Q: The target is an acylphosphatase from Jeotgalibaca, and the binder is a nanobody. These are the two starting sequences, with residues numbered in order along each chain.
Target: MKKKMIVVKGRVQGVGFRYVTKQLADELEIKGTVANQDDGSVYIEAQGSDEQMERFITKLKNNPTPFSKVETIDITDSEKLDNFISFKITN
Starting nanobody: EVQLVESGGGLVQPGGSLRLSCAASGFTFGDYEISWVRQAPGKGLEWVSYISAGGSYTNYADSVKGRFTISRDNSKNTLYLQMNSLRAEDTASYYCARDSTRSPGFDVWGQGTLVTVSS

The two are predicted to dock like this:
Amino acid sequence: MKKKMIVVKGRVQGVGFRYVTKQLADELEIKGTVANQDDGSVYIEAQGSDEQMERFITKLKNNPTPFSKVETIDITDSEKLDNFISFKITN
Amino acid sequence: EVQLVESGGGLVQPGGSLRLSCAASGFTFGDYEISWVRQAPGKGLEWVSYISAGGSYTNYADSVKGRFTISRDNSKNTLYLQMNSLRAEDTASYYCARDSTRSPGFDVWGQGTLVTVSS
Repeated sequence: MKKKMIVVKGRVQGVGFRYVTKQLADELEIKGTVANQDDGSVYIEAQGSDEQMERFITKLKNNPTPFSKVETIDITDSEKLDNFISFKITN
Repeated sequence: EVQLVESGGGLVQPGGSLRLSCAASGFTFGDYEISWVRQAPGKGLEWVSYISAGGSYTNYADSVKGRFTISRDNSKNTLYLQMNSLRAEDTASYYCARDSTRSPGFDVWGQGTLVTVSS
């Protein structure tokens, strides 16, 4: 199990993206955070099983809200685990 | 009570300009991201533009890029949409809408202002 640091770019702020990200994470038992960034991207830190993480990222890529349009997803793995106990919207 | 009220709509010729306003009350306007959304007669909702709470980031639908400009004046609790080079397909009711982190969409809507682009 690894922490993934995920940057989502595109039409992803102001379109309900953070809300659906939290709903998907809760359904898939992914822990972490999601936040809007000042440059218009959405930043996610996520921990979970490899199988559920793959499903999580796949669902995010497929424009999970009616108004969202995901253009890129950049993923960086980290060997460092955090003490996430839930998935939260932080900004 | 939390309210958003749009104004500035009207009849305009193709190629013309209009400036829409959205007056906010009942909440701390500067803490919220706001969008313009439109609905053409008989059609579904189309997202138009988005502005961050502080105004530092804006984004636009491809159909309006280069023609529309979103802005806000947090000291006046007002959101604006400057619409230039208007086309017939811009005919719609225009709504300002407050983004929500607690539901899949917008939690506060205005009643809309009608823009008709017709020669």
What kind of protein is the target, and what does the site look like?

A: Acylphosphatases are small enzymes that cleave acyl phosphates, and the sequence shown may be one domain of this one. The site centers on a glycine-rich loop, Q13 to G16, leading into a helix with R18, Y19 and V20. Around it lie strand residues G10, R11, N36, G40 and I89, and loop residues D38, D39, T65 and F67. It therefore offers exposed backbone, a positive charge, two acidic residues and some aromatic surface. Structures and outcomes here are all computed by a prediction model, not measured, and real binding may differ.

Q: The starting design is the first incumbent. Take Y57->H, in CDR2 of the nanobody. What does Y57 touch beforehand?

A: That can't be said: the model finds no placement of the starting design that it trusts. The candidate comes out behind in the prediction, and its own pose is just as uncertain. Histidine's ring is smaller and more polar than tyrosine's, which may be the drawback. The incumbent stays.

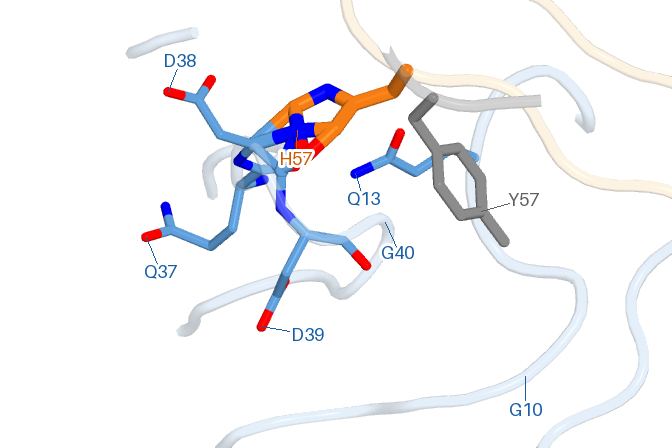
Y57->H near target residues D38, D39 and G40, with the old side chain in gray, the new one in orange and the target's residues in blue. Dashes in these pictures mark polar contacts in a single prediction; only those that persist from model to model count as bonds in the text.

Q: Next, a double substitution on the same incumbent: S56->P in CDR2 and T101->N in CDR3. The old contacts are still unknown. How does the pair fare?

A: This candidate is also behind, again without a reliable pose. Proline restricts the backbone, which might disturb CDR2, but the two changes can't be told apart. The starting design remains the incumbent.

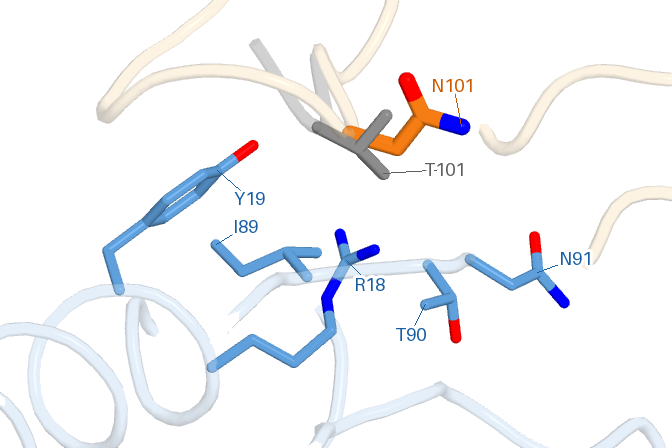
T101->N near target residues R18, Y19 and I89, with the old binder laid onto the new pose.

Q: What about R102->P, in CDR3, where the starting pose again gives no dependable contacts?

A: The prediction places it behind the incumbent, which is kept. No trustworthy contacts emerge. The substitution removes a positive charge and stiffens the loop, and either could plausibly hurt.

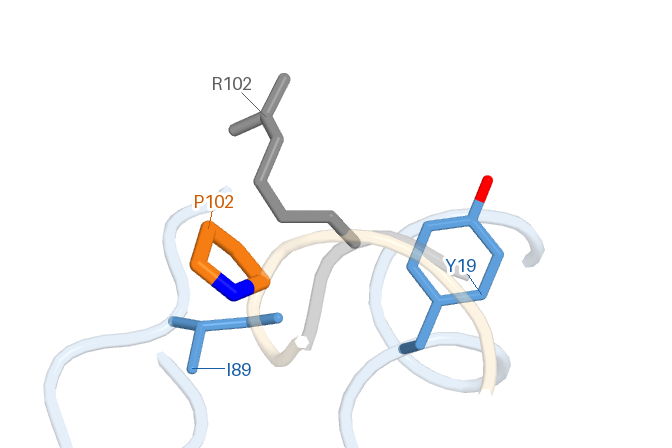
R102->P near target residues Y19 and I89.

Q: One position along CDR3, S103->I swaps a small polar side chain for a larger greasy one. The old contacts are as unclear as before. Does it help?

A: No, it comes out behind, and the pose stays unresolved. Bulky hydrophobic character may suit this position poorly. The incumbent is unchanged.

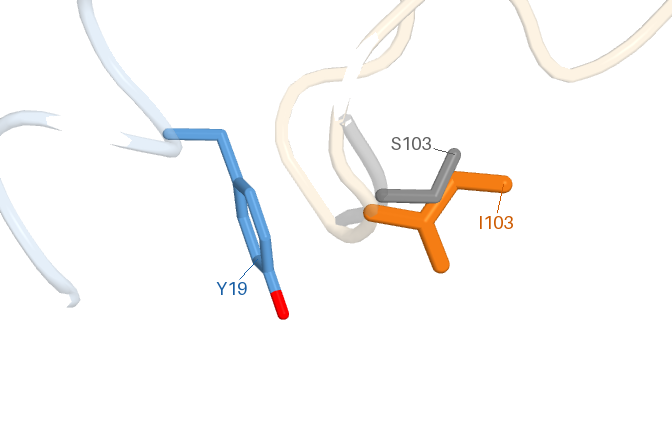
S103->I near target residue Y19.

Q: Now CDR1: S35->T, a substitution that keeps the hydroxyl and adds a methyl group. S35 has no reliable contacts to compare. What happens?

A: This candidate comes out ahead in the prediction and becomes the incumbent. The model now gives contacts that can be read, among them a hydrogen bond from T35's side chain to the backbone of the target's G14. The extra methyl may help hold the side chain in place, though without a clear earlier pose that is only a guess.

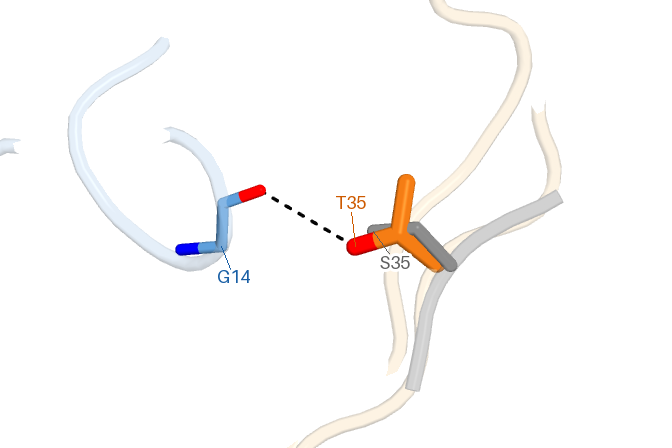
S35->T near target residue G14.

Q: With T35 in the incumbent, S103->T is tried. S103 only grazes the target's Y19. Does a slightly larger residue matter?

A: The two designs are about level, so the incumbent keeps S103. T103 also just grazes Y19, while W47, in the nanobody's framework, no longer rests against V15. Two small hydroxyl-bearing residues seem nearly interchangeable here.

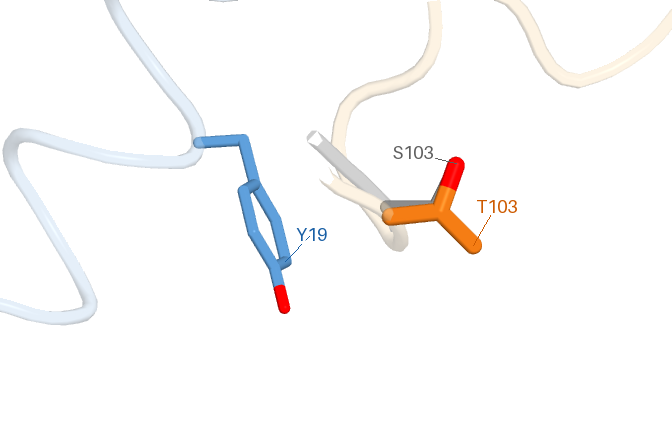
S103->T near target residue Y19.

Q: The same S103->T is then combined with F106->W, also in CDR3. F106 makes only slight contact with G14 and F67. Where does the pair land?

A: Ahead, and both substitutions enter the incumbent. W106's side chain hydrogen-bonds to the backbone of G14 and its rings lie against F67. T103 still only brushes Y19. W47's contact with V15 and a hydrogen bond from D99 to the backbone of G16 are lost. Since S103->T alone is level, the tryptophan is the likelier source of the gain, though it isn't tried alone.

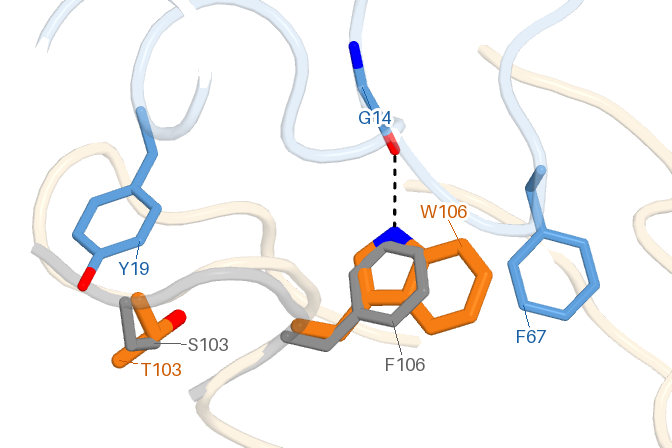
F106->W and S103->T near target residues G14, Y19 and F67.

Q: Next come R102->K and P104->L together in CDR3. R102 hardly meets Y19, whereas P104 sits against it. What is the result?

A: Roughly level, so the incumbent stands. K102 keeps the positive charge and the same faint contact, and L104 reaches T65 as well as Y19. That extra greasy contact brings no clear predicted benefit, at least in this pairing.

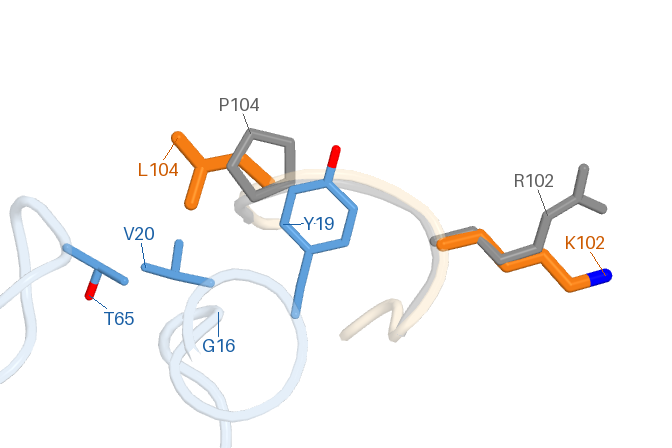
P104->L and R102->K near target residues Y19 and T65.

Q: Then D99->G with W106->I. In the incumbent, D99 lies against G14 and forms a salt bridge with R18, while W106 has its hydrogen bond to G14 and its contact with F67. What do these changes do?

A: The candidate falls behind and isn't adopted. Neither G99 nor I106 keeps a steady contact with the target. Losing the charge pair and the aromatic, hydrogen-bonding side chain together probably explains this, but the shares can't be divided.

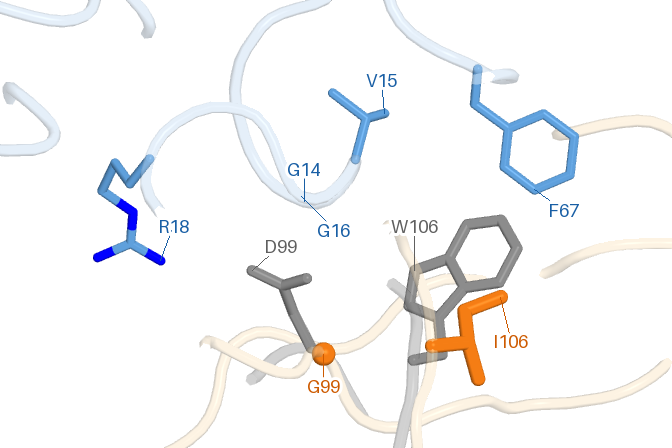
D99->G and W106->I near target residues G14, R18 and F67.

Q: Another pair: S56->R in CDR2 and P104->Y in CDR3. S56 just reaches the target's D38, and P104 rests on Y19. Do a charge and a larger ring improve matters?

A: They come out behind, and the incumbent holds. R56 still only skims D38, without a salt bridge. Y104 shifts to R18, I89 and N91, and W47 regains V15, but T101 loses its contact with I89. The larger ring may disturb neighboring contacts, though either substitution could be responsible.

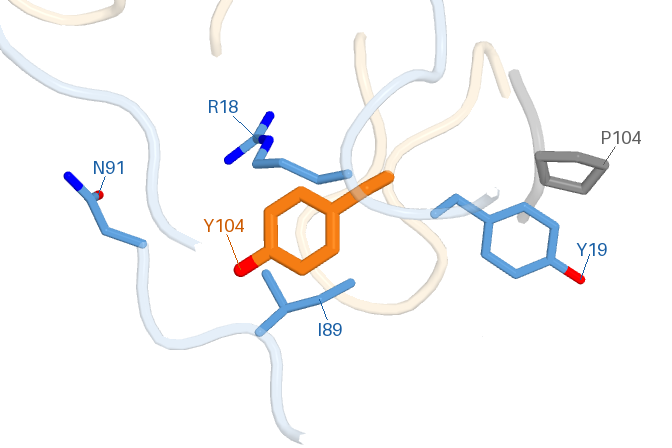
P104->Y near target residues R18, Y19, I89 and N91, with the old binder laid onto the new pose.

Q: In CDR1, E33->G removes a whole side chain. E33 forms a salt bridge with R18 and a hydrogen bond to N36. What does the prediction say?

A: It is ahead, and G33 joins the incumbent. The glycine has no steady contact of its own, but T35's side chain now hydrogen-bonds to the backbone of G14. The lost contacts alone would suggest the opposite result. One possible reason is that D99 still pairs with R18, making a second acid there dispensable.

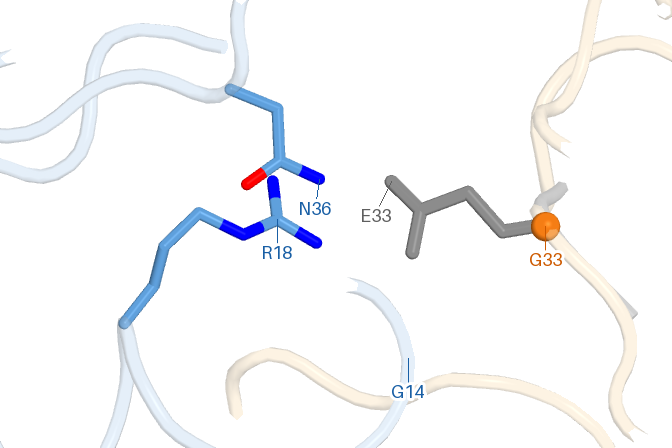
E33->G near target residues G14, R18 and N36.

Q: On this updated incumbent, R102->F puts an aromatic ring where arginine only lightly meets Y19. Is that better?

A: It is behind, so R102 stays. F102 meets Y19 just as lightly, and the contacts don't explain the drop.

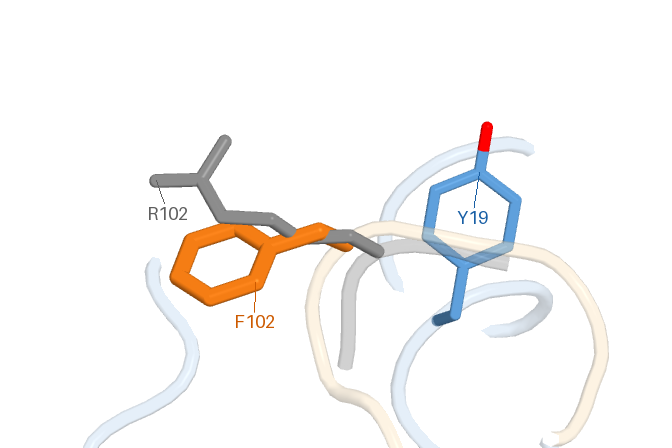
R102->F near target residue Y19.

Q: How about S100->A in CDR3, where the serine has no steady contact with the target?

A: This one also trails the incumbent and is set aside. A100 makes faint contact with R18, and D99 gains a side-chain hydrogen bond to the backbone of G14. Nothing in those contacts accounts for the loss.

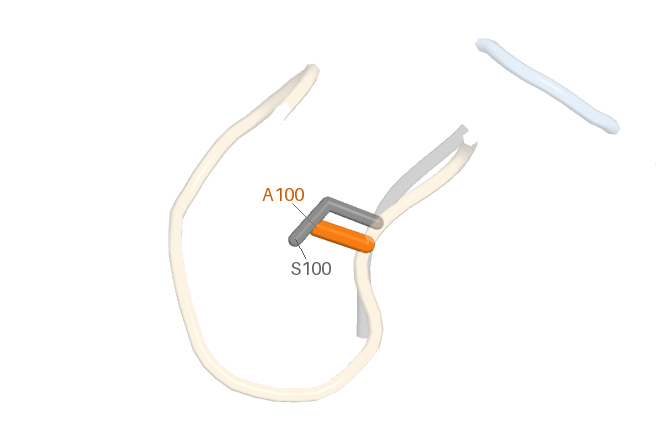
S100->A, with no target residue close enough to be drawn.

Q: Back to CDR2 with Y57->T. Y57's ring now lies against D39 and G40. What does the smaller side chain do?

A: It comes out far behind, and Y57 is retained. T57's side chain hydrogen-bonds to the backbone of D38 but gives up the contact with D39 and G40. The likely cost is the tyrosine's broad aromatic surface, which one hydrogen bond doesn't replace.

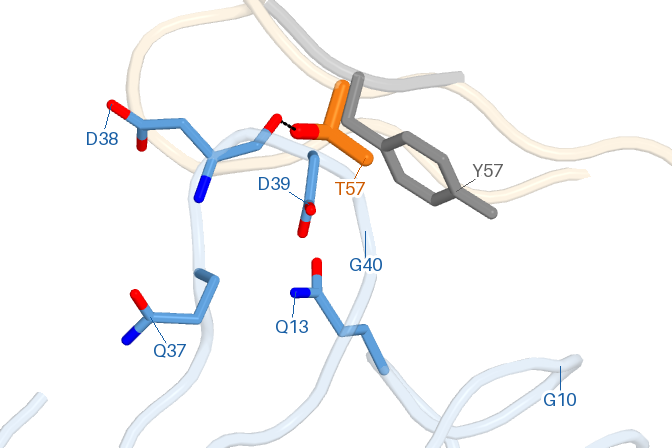
Y57->T near target residues D38, D39 and G40.

Q: Y50->Q is also in CDR2. Y50 rests against Q13 and G14. Can a polar, non-aromatic side chain stand in for it?

A: Apparently not: the candidate is far behind, and the incumbent remains. Q50 still meets Q13 but not G14, and T35's hydrogen bond to G14 disappears. Glutamine has no ring to cover the glycine loop, which probably matters.

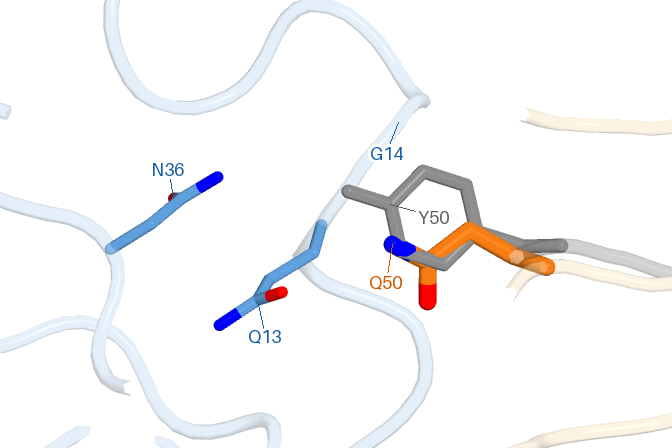
Y50->Q near target residues Q13 and G14.

Q: W106->L tests position 106 by itself. The tryptophan hydrogen-bonds to G14's backbone and lies against F67. Is a greasy side chain enough?

A: The prediction puts it behind, and W106 stays. L106 keeps F67 but loses the hydrogen bond. V37, in the framework, also reaches F67, and D99 gains a hydrogen bond to G14's backbone, yet these don't make up the difference. Leucine's lack of a polar group is a likely part of the cost.

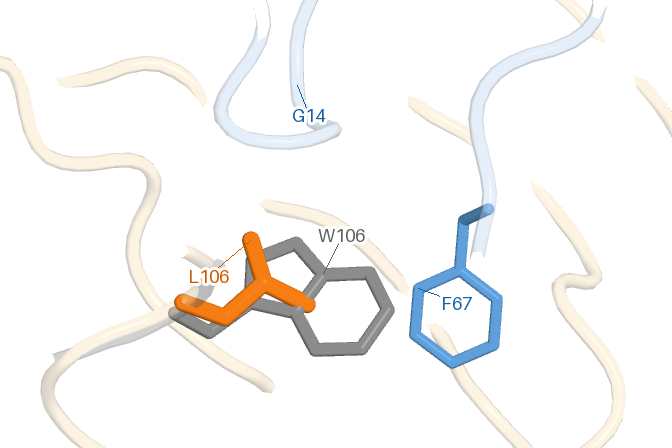
W106->L near target residues G14 and F67.

Q: And W106->F, which keeps an aromatic ring at the same spot, with the same old contacts at stake?

A: Behind as well, so the tryptophan is kept. F106 still stacks up against F67 but can't make the side-chain hydrogen bond, even though D99 now bonds to the backbone of G16. Aromatic character alone seems insufficient here.

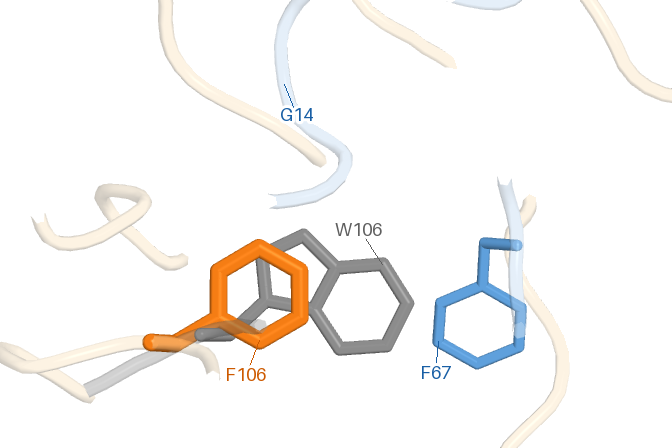
W106->F near target residues G14 and F67.

Q: Finally, T103->F. T103 has only slight contact with G16 and Y19. Does a large ring gain anything?

A: It gains contact but comes out behind. F103 lies firmly against Y19, yet the incumbent keeps T103. Its size and greasiness may carry a cost that the contacts don't show.

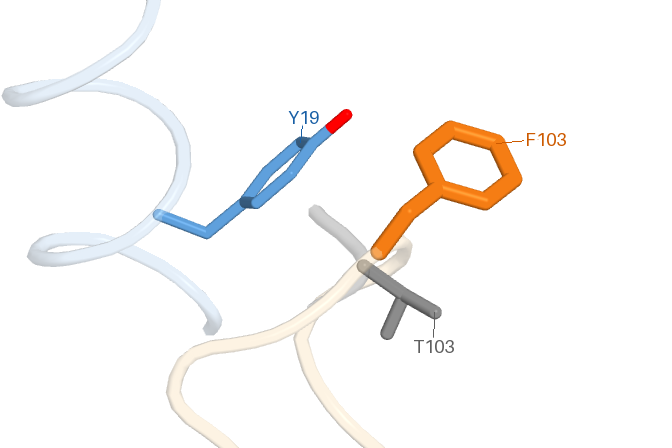
T103->F near target residue Y19.

Q: Which design is best overall, then?

A: The incumbent that carries S35->T, S103->T, F106->W and E33->G. It comes out far ahead of the starting design in the prediction, and its modelled interface is moderately confident.
Final nanobody: EVQLVESGGGLVQPGGSLRLSCAASGFTFGDYGITWVRQAPGKGLEWVSYISAGGSYTNYADSVKGRFTISRDNSKNTLYLQMNSLRAEDTASYYCARDSTRTPGWDVWGQGTLVTVSS

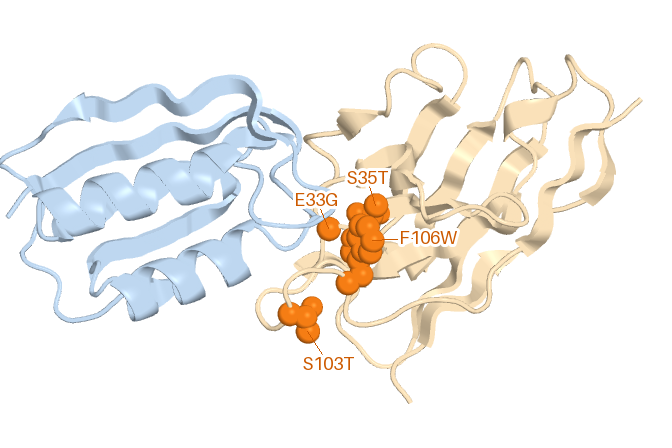
The whole final complex, with the target in pale blue, the binder in pale orange and the side chains that differ from the start as orange spheres.

Q: What does this target want from a binder?

A: The predictions favor aromatic side chains around the glycine loop. Position 106 wants tryptophan, which combines a hydrogen bond to G14 with contact on F67; phenylalanine and leucine each do worse. Tyrosines at 50 and 57 cover Q13, G14, D39 and G40, and replacing them is costly. Position 35 favors threonine, bonding to G14's backbone.

For R18, one acid at D99 looks sufficient, with glycine preferred to glutamate at 33. The case for D99 is less certain, because it is changed only alongside W106. P104 suits Y19; leucine and tyrosine there show no gain, but only in combinations. Framework residues L45 and W47 add contact with F67, and T101 meets I89.

What to avoid is bulk or greasiness at 103, where serine and threonine do equally well, and proline or phenylalanine at 102. S100 is also best left alone, for reasons the contacts don't reveal. More contact isn't automatically better: F103 touches more of the target and still falls behind.